# Fitting a nanobody to a helical site on a peptidylprolyl isomerase

How can a binder cover greasy side chains when charged ones lie right beside them? This largely helical site on a peptidylprolyl isomerase from Nitrospirota mixes leucines and isoleucines with lysines and acidic residues, so burying one kind risks stripping water from the other. All structures and binding changes here are a computational model's predictions, not observations.

Target, possibly a single domain: MVAYVDETAVTLSELRDYYLEAKKTANITEEEALNSMINRLLLLKEARAMKLEAQTDDELLKDYIDIKIGSLILIKEDAVISFYNEHLKEFKGKDYLTVRDTIEKYLFEAEINRQLKKHIEELRTNSEVRIRLTDK

Starting nanobody: QVQLVESGGGLVQAGGSLRLSCTASGRTSLIYAIAWFRQAPGKEREFLATVNWNDGSTYYMDSVKGRFTISRDKGKNTVYLQMDSLKPEDTAVYYCTAYIELILSPLYWGQGTQVTVSS

The predicted pose of the binder on its target:
Amino acid sequence: MVAYVDETAVTLSELRDYYLEAKKTANITEEEALNSMINRLLLLKEARAMKLEAQTDDELLKDYIDIKIGSLILIKEDAVISFYNEHLKEFKGKDYLTVRDTIEKYLFEAEINRQLKKHIEELRTNSEVRIRLTDK
Amino acid sequence: QVQLVESGGGLVQAGGSLRLSCTASGRTSLIYAIAWFRQAPGKEREFLATVNWNDGSTYYMDSVKGRFTISRDKGKNTVYLQMDSLKPEDTAVYYCTAYIELILSPLYWGQGTQVTVSS
């Protein structure tokens, strides 16, 4: 076993199969592929605890993520102003009002990614995750 | 929460070309990669090509390598599939799909666009 998420084990064979498919999307390592598998297991466990049902695990994950990362996001004006002031060089003398909407959109999209990462970290904290990929 | 819409399908003569578009909307910052699949009548869905959303790197199945080119315009949230030297065997419904960061699985699918290649 190369990892455990609570009572669920991940085998080397499962990791190898997942890694081969994942390499199609990015230049990643086996460790990064294993972390993705662990993230999937954590999310699937929560989806099942909520009694969500779907024909496939991928559909179940999609439905769960849509529910959990579907919160209303509000980007406050002071965050946009702070970003503008911290990155003046990048705007090359363009005034705030010219770039304001672009900054807000960037911060909105970054917040979506942050929410997903934060949620997965919370699930890891609430679960027993053991990694043995380097365990020989 | 990620919506994908394919366009650009249609009827084309063998040897011809088409360019498919896949436009993403909603929570597009979740996207890690976009891939194209196709499904011919009575067959399973077939993976064709992938482009990484962030670095633009690509991967192709041997069956389409050299004939199909995948590319992205991140500013337009759009991925293209340029299909050249089309064959009747390329007739299918073409789907784009999005992989989500940290999950590396195709979670979001478009509705598909029909490509028909006549002899």

Numbering is sequential along each chain, not by an antibody scheme. Every change is in the nanobody, and each variant is compared with the reference, the best design so far.

## 1. Y59→I + P106→A

What happens with isoleucine in CDR2 and alanine in CDR3?

Prediction: The variant binds much more weakly, with no reliable pose. In the reference, Y59 rests against target K24, while P106 only grazes target D58. Losing the ring's surface or proline's rigidity could be responsible.

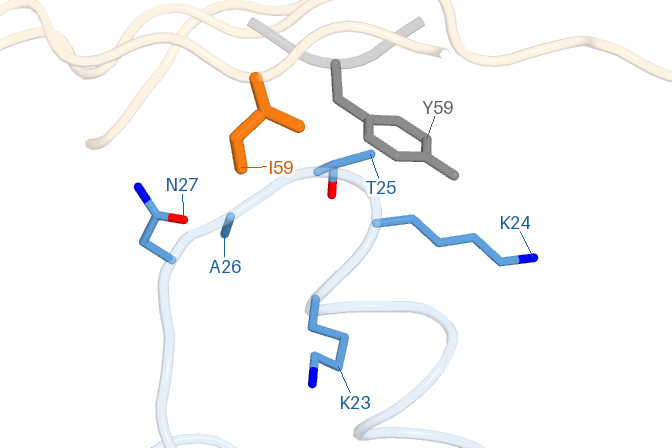
Y59→I near target K24 and T25, with the old side chain gray, the new one orange and target residues blue. Here and below, any dashes link polar atoms that lie close in one sampled model; the text follows the consensus of the predictions, so the two can differ.

## 2. R27→S + S29→N

How does CDR1 respond to shortening one polar side chain and enlarging another?

Prediction: The effect is strongly negative, and the binding mode becomes uncertain. R27 hydrogen-bonds to the backbone of target I69 and lies against G70 and I112, while S29 bonds to target E109 and N113. Serine lacks arginine's reach and asparagine needs extra room, so either may contribute.

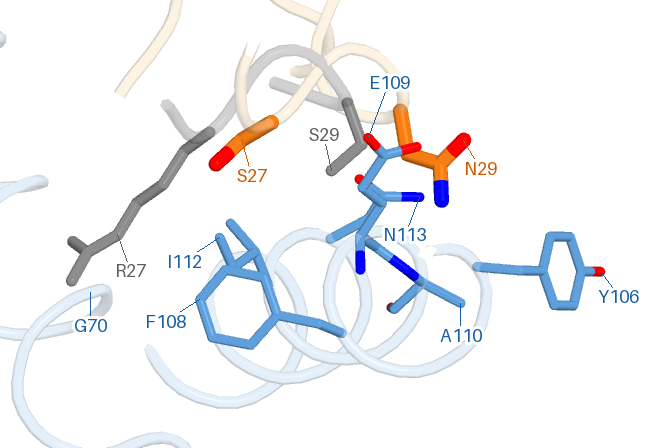
R27→S + S29→N near target G70, E109, I112 and N113.

## 3. S29→L + Y99→W

What about larger, more hydrophobic residues in CDR1 and CDR3?

Prediction: Binding is far weaker, with no dependable placement. Leucine cannot reproduce the bond from S29's hydroxyl to the backbone of target E109, and tryptophan adds bulk where Y99 meets target T25. Their effects cannot be separated.

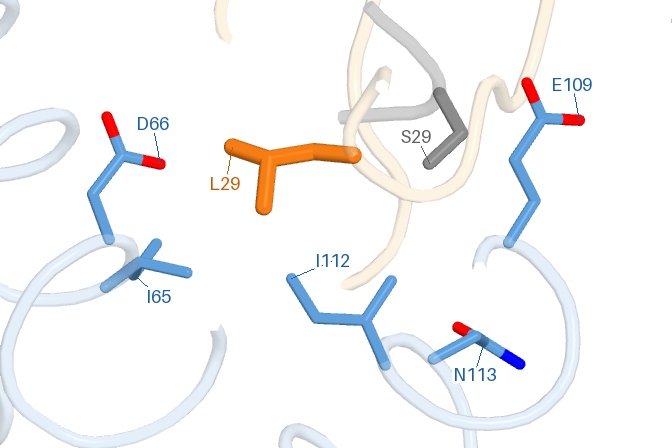
S29→L near target E109, I112 and N113.

## 4. T50→I + Y99→L

How do aliphatic replacements in CDR2 and CDR3 fare?

Prediction: This variant binds much more weakly and has no convincing pose. T50 contacts target K24 and T25, and Y99 also touches T25. Both changes remove a hydroxyl and alter shape, which may upset the fit there.

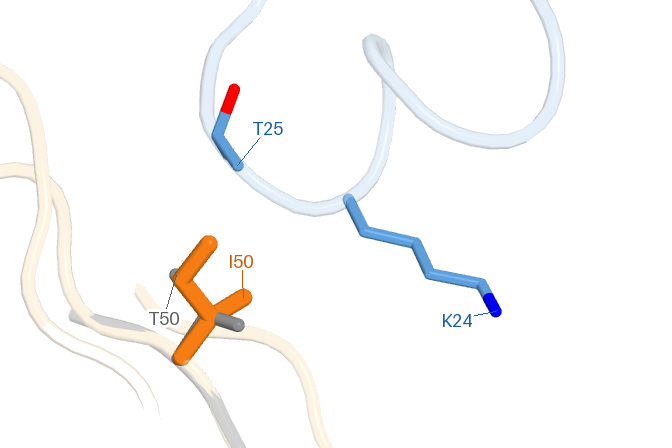
T50→I, overlaid on the reference pose, near target K24 and T25.

## 5. N52→S

What follows from a shorter polar residue in CDR2?

Prediction: The effect is large and negative, leaving the pose unresolved. N52 hydrogen-bonds to the backbone of target T25. Serine can form such bonds too, but may be too short in this arrangement.

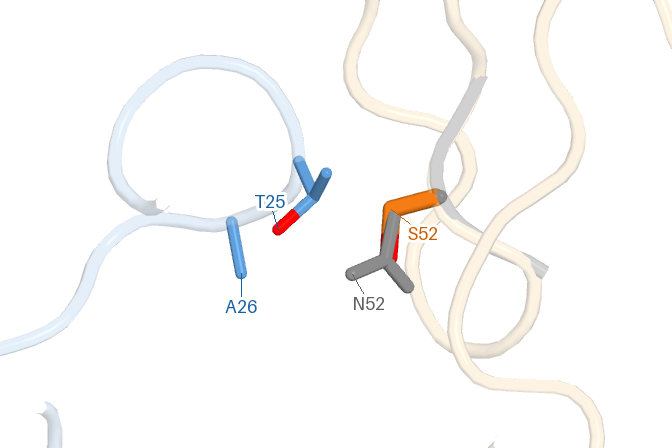
N52→S, overlaid on the reference pose, near target T25 and A26.

## 6. S29→D

What does a negative charge do in CDR1?

Prediction: The nanobody binds far more weakly and cannot be placed with confidence. Aspartate removes the hydroxyl that bonds to the backbone of target E109 and brings like charges together. Since variants with neutral replacements also suffer, repulsion may be only part of the cause.

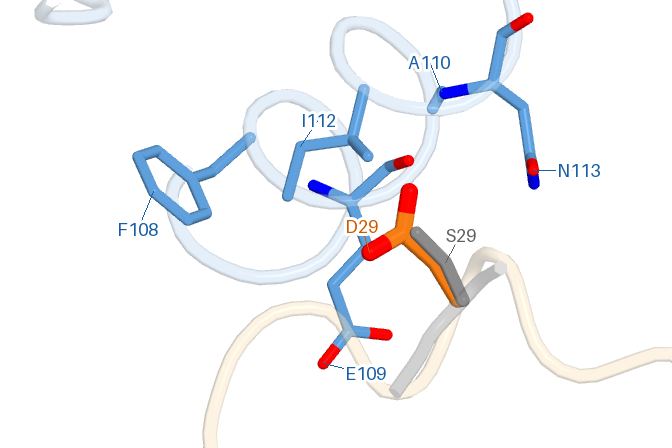
S29→D, overlaid on the reference pose, near target E109 and N113.

## 7. I103→F

How does an aromatic ring fare in the middle of CDR3?

Prediction: Binding weakens sharply, and no trustworthy pose emerges. I103 sits against target L43, with its backbone bonded to target Y18 and S36. A broad, rigid ring might displace that backbone.

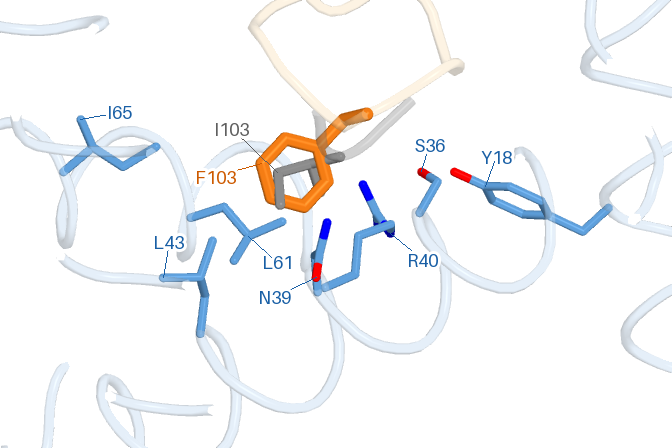
I103→F among target Y18, S36, N39, R40 and L43.

## 8. Y108→T

What if CDR3 ends in a smaller hydroxyl-bearing residue?

Prediction: The effect is strongly negative, with the docking left in doubt. Y108 lies along target K62 and hydrogen-bonds to target D66. Threonine probably cannot span that distance or cover as much of the lysine.

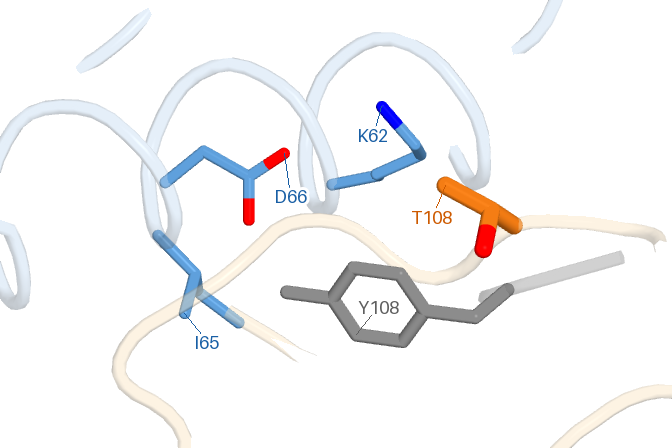
Y108→T, overlaid on the reference pose, near target K62, I65 and D66.

## 9. I34→V

What comes of trimming one carbon from a CDR1 side chain?

Prediction: The variant binds more tightly and becomes the reference. Neither residue makes lasting contact with the target, so the effect is probably indirect, perhaps through how the loop settles.

Nanobody R27 gives up its bond to target I69 and its contact with G70, but now meets F108. Nanobody L30 reaches target I69, and L102 reaches target L116. This added hydrophobic packing may explain the gain.

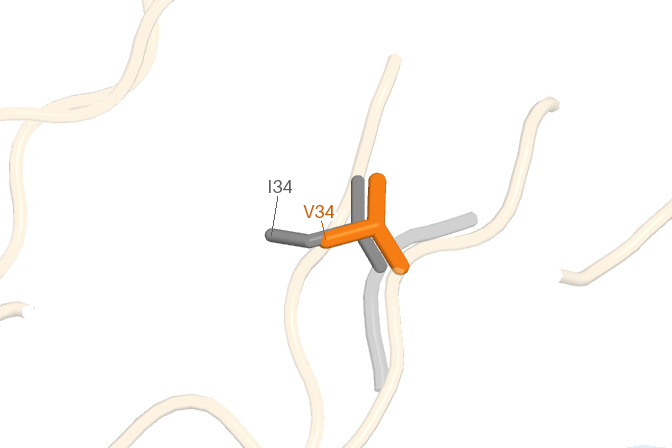
I34→V, with no target residue close enough to be drawn.

## 10. A33→G + Y99→T

With V34 in place, what do smaller residues in CDR1 and CDR3 bring?

Prediction: Binding is much weaker, with no credible pose. A33 only brushes target T25, while Y99 presses against it. Shrinking both could loosen the fit, though this pair cannot show which matters.

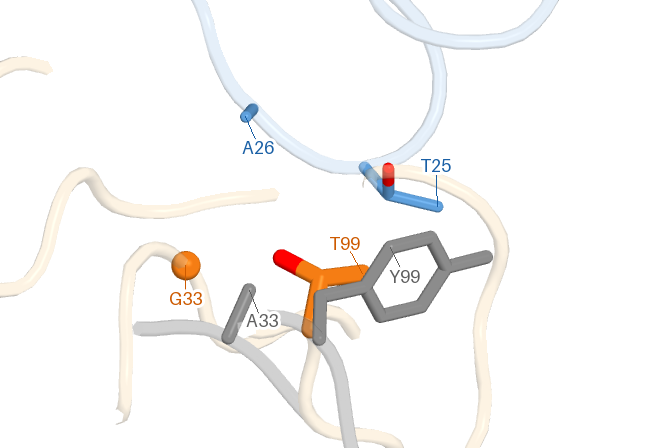
A33→G + Y99→T near target T25 and A26.

## 11. S29→V + L107→E

What if CDR1 loses a hydroxyl and CDR3 gains an acid?

Prediction: The effect is strongly negative, and the pose is uncertain. S29 now bonds to both the backbone and side chain of target E109, which valine's side chain cannot do. L107 contacts target D58 and L61, where glutamate would face a like charge and a greasy surface. Either mismatch could matter.

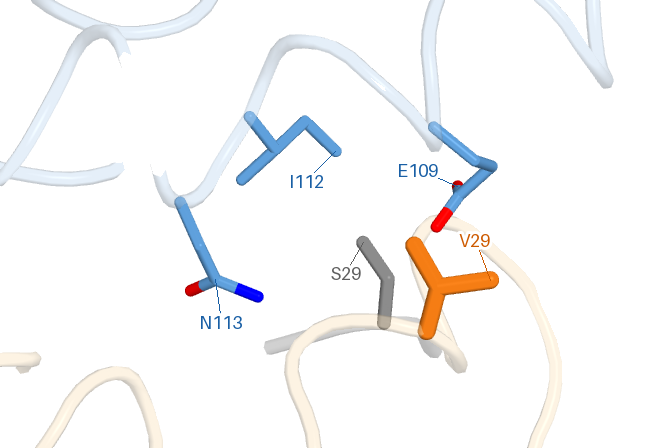
S29→V, overlaid on the reference pose, near target E109, I112 and N113.

## 12. T28→S

What is the effect of removing a methyl group in CDR1?

Prediction: The variant binds far more weakly, without a reliable placement. T28 makes only glancing contact with target E109, so contacts do not explain the loss. Its branched side chain may help shape the loop.

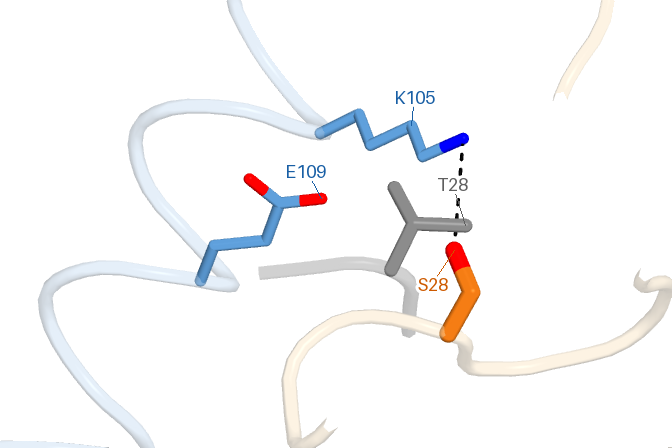
T28→S near target K105 and E109.

## 13. A33→G

How does this CDR1 glycine behave alone?

Prediction: Binding is much weaker. The faint contact with target T25 disappears. Nanobody R27 gains a salt bridge to target D66, but in CDR3, I103 leaves target L43, L104 leaves A22, and Y108 loses its bond to D66. Glycine's flexibility may disturb the neighbouring loop.

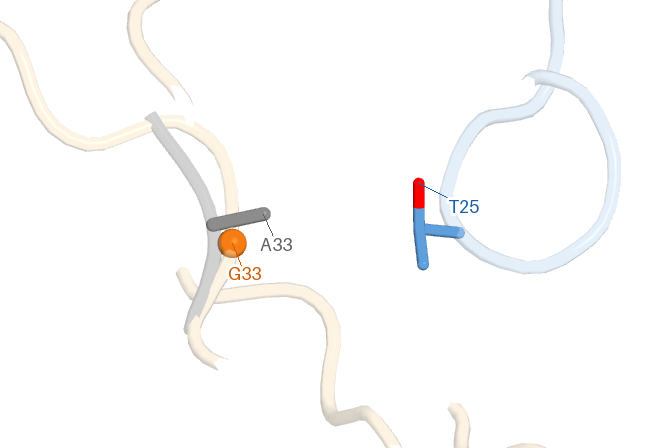
A33→G near target T25.

## 14. Y99→T

And how does the CDR3 threonine behave alone?

Prediction: Its effect is also large and negative, with no dependable pose. With the rest of CDR3 unchanged, threonine may not make up for the ring's packing against target T25.

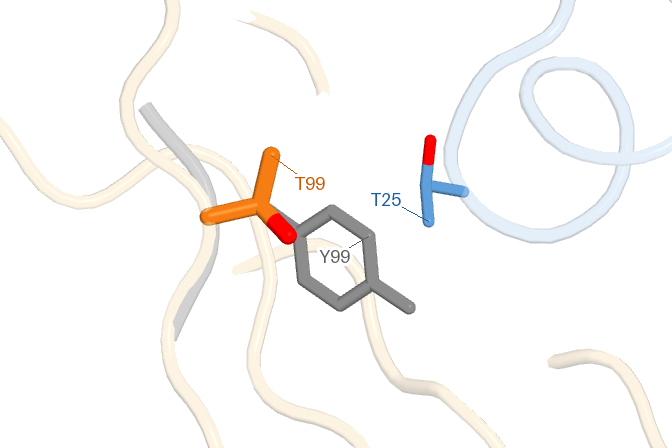
Y99→T, overlaid on the reference pose, near target T25.

## 15. Y99→T + S105→T

What happens when a second CDR3 threonine joins it?

Prediction: The pair binds more tightly and becomes the reference, retaining V34. T99 keeps contact with target T25. Where S105 hydrogen-bonded to target R40, T105 instead nestles against target Y18, E21 and A22.

Elsewhere, nanobody Q1 gains packing and a hydrogen bond at target K62, and R27 forms a salt bridge with D66. Nanobody Y32, Y59 and L102 lose their packing against target A26, K24 and K117, respectively.

Comparison with variant 14 shows that S105→T rescues Y99→T in the model, perhaps because its methyl group supports a different seating of CDR3. S105→T is not tested alone.

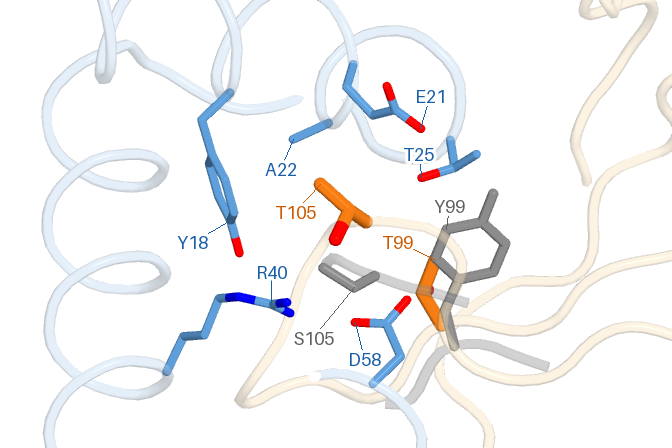
Y99→T + S105→T near target Y18, E21, A22, T25 and R40.

## 16. S29→W + P106→Y

How do aromatic residues in CDR1 and CDR3 fare on this reference?

Prediction: Binding is far weaker, and the pose is unresolved. Tryptophan removes the small hydroxyl bonded to target E109. P106 now fits against target E21 and T25, where tyrosine adds bulk and frees the backbone. Either could disrupt the interface.

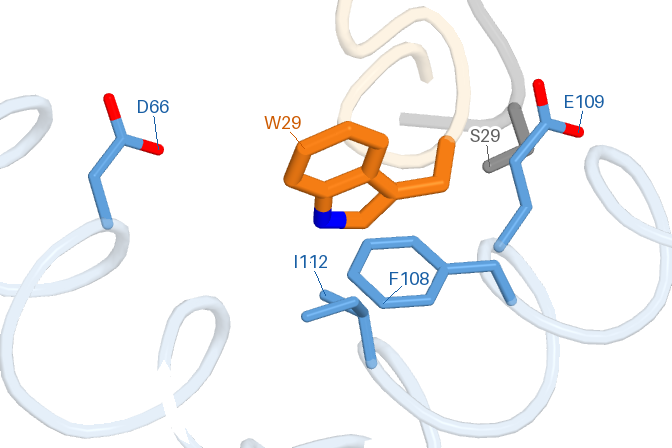
S29→W near target D66, F108, E109 and I112.

## 17. L30→F + L107→R

What if a CDR1 leucine becomes aromatic and a CDR3 leucine becomes basic?

Prediction: The effect is strongly negative, with no convincing placement. L30 fits against target I69 and I112, where a ring may be too large. L107 contacts target D58, L61 and K62, so arginine might pair with the acid but would also approach a leucine and a like charge. Neither change is isolated.

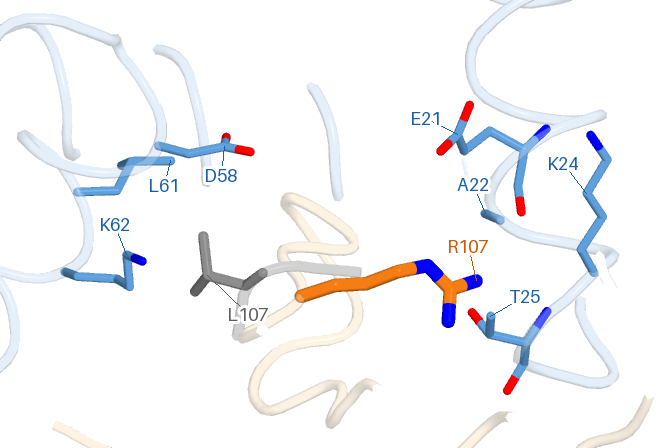
L107→R, overlaid on the reference pose, near target D58, L61 and K62.

## The resulting design

Variant 15 is the best overall, carrying I34→V + Y99→T + S105→T. It is predicted to bind much more tightly than the start, with moderate confidence in its interface.

Final nanobody: QVQLVESGGGLVQAGGSLRLSCTASGRTSLIYAVAWFRQAPGKEREFLATVNWNDGSTYYMDSVKGRFTISRDKGKNTVYLQMDSLKPEDTAVYYCTATIELILTPLYWGQGTQVTVSS

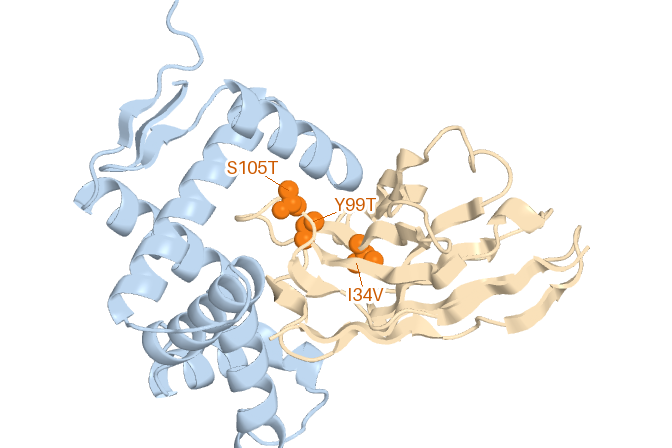
The final complex, with the target pale blue, the nanobody pale orange and side chains that differ from the start as orange spheres.

## What does this target want from a binder?

In CDR1, the predictions favor a small hydrogen-bonding serine at 29 beside target E109 and N113. In the final model, leucine at 30 covers target I69 and I112, and the long, basic R27 pairs with target D66. Behind these contacts, T28, A33 and the smaller V34 are preferred.

In CDR3, the favored design uses aliphatic residues at 102 to 104 against target L116, I120, N39, R40 and I28, with backbone bonds to T25, S36 and N39. Nanobody E101 pairs with target K117, while L107 and Y108 cover K62. Compact T99, T105 and P106 fit along the target's Y18 to T25 stretch, with threonine at 99 favored only alongside T105.

The predictions argue against replacing S29, putting a ring at 103, or shortening T28, A33, N52 or Y108. Charge at 107 and rings at 30 or 106 also look unfavorable, though these are tested only in pairs.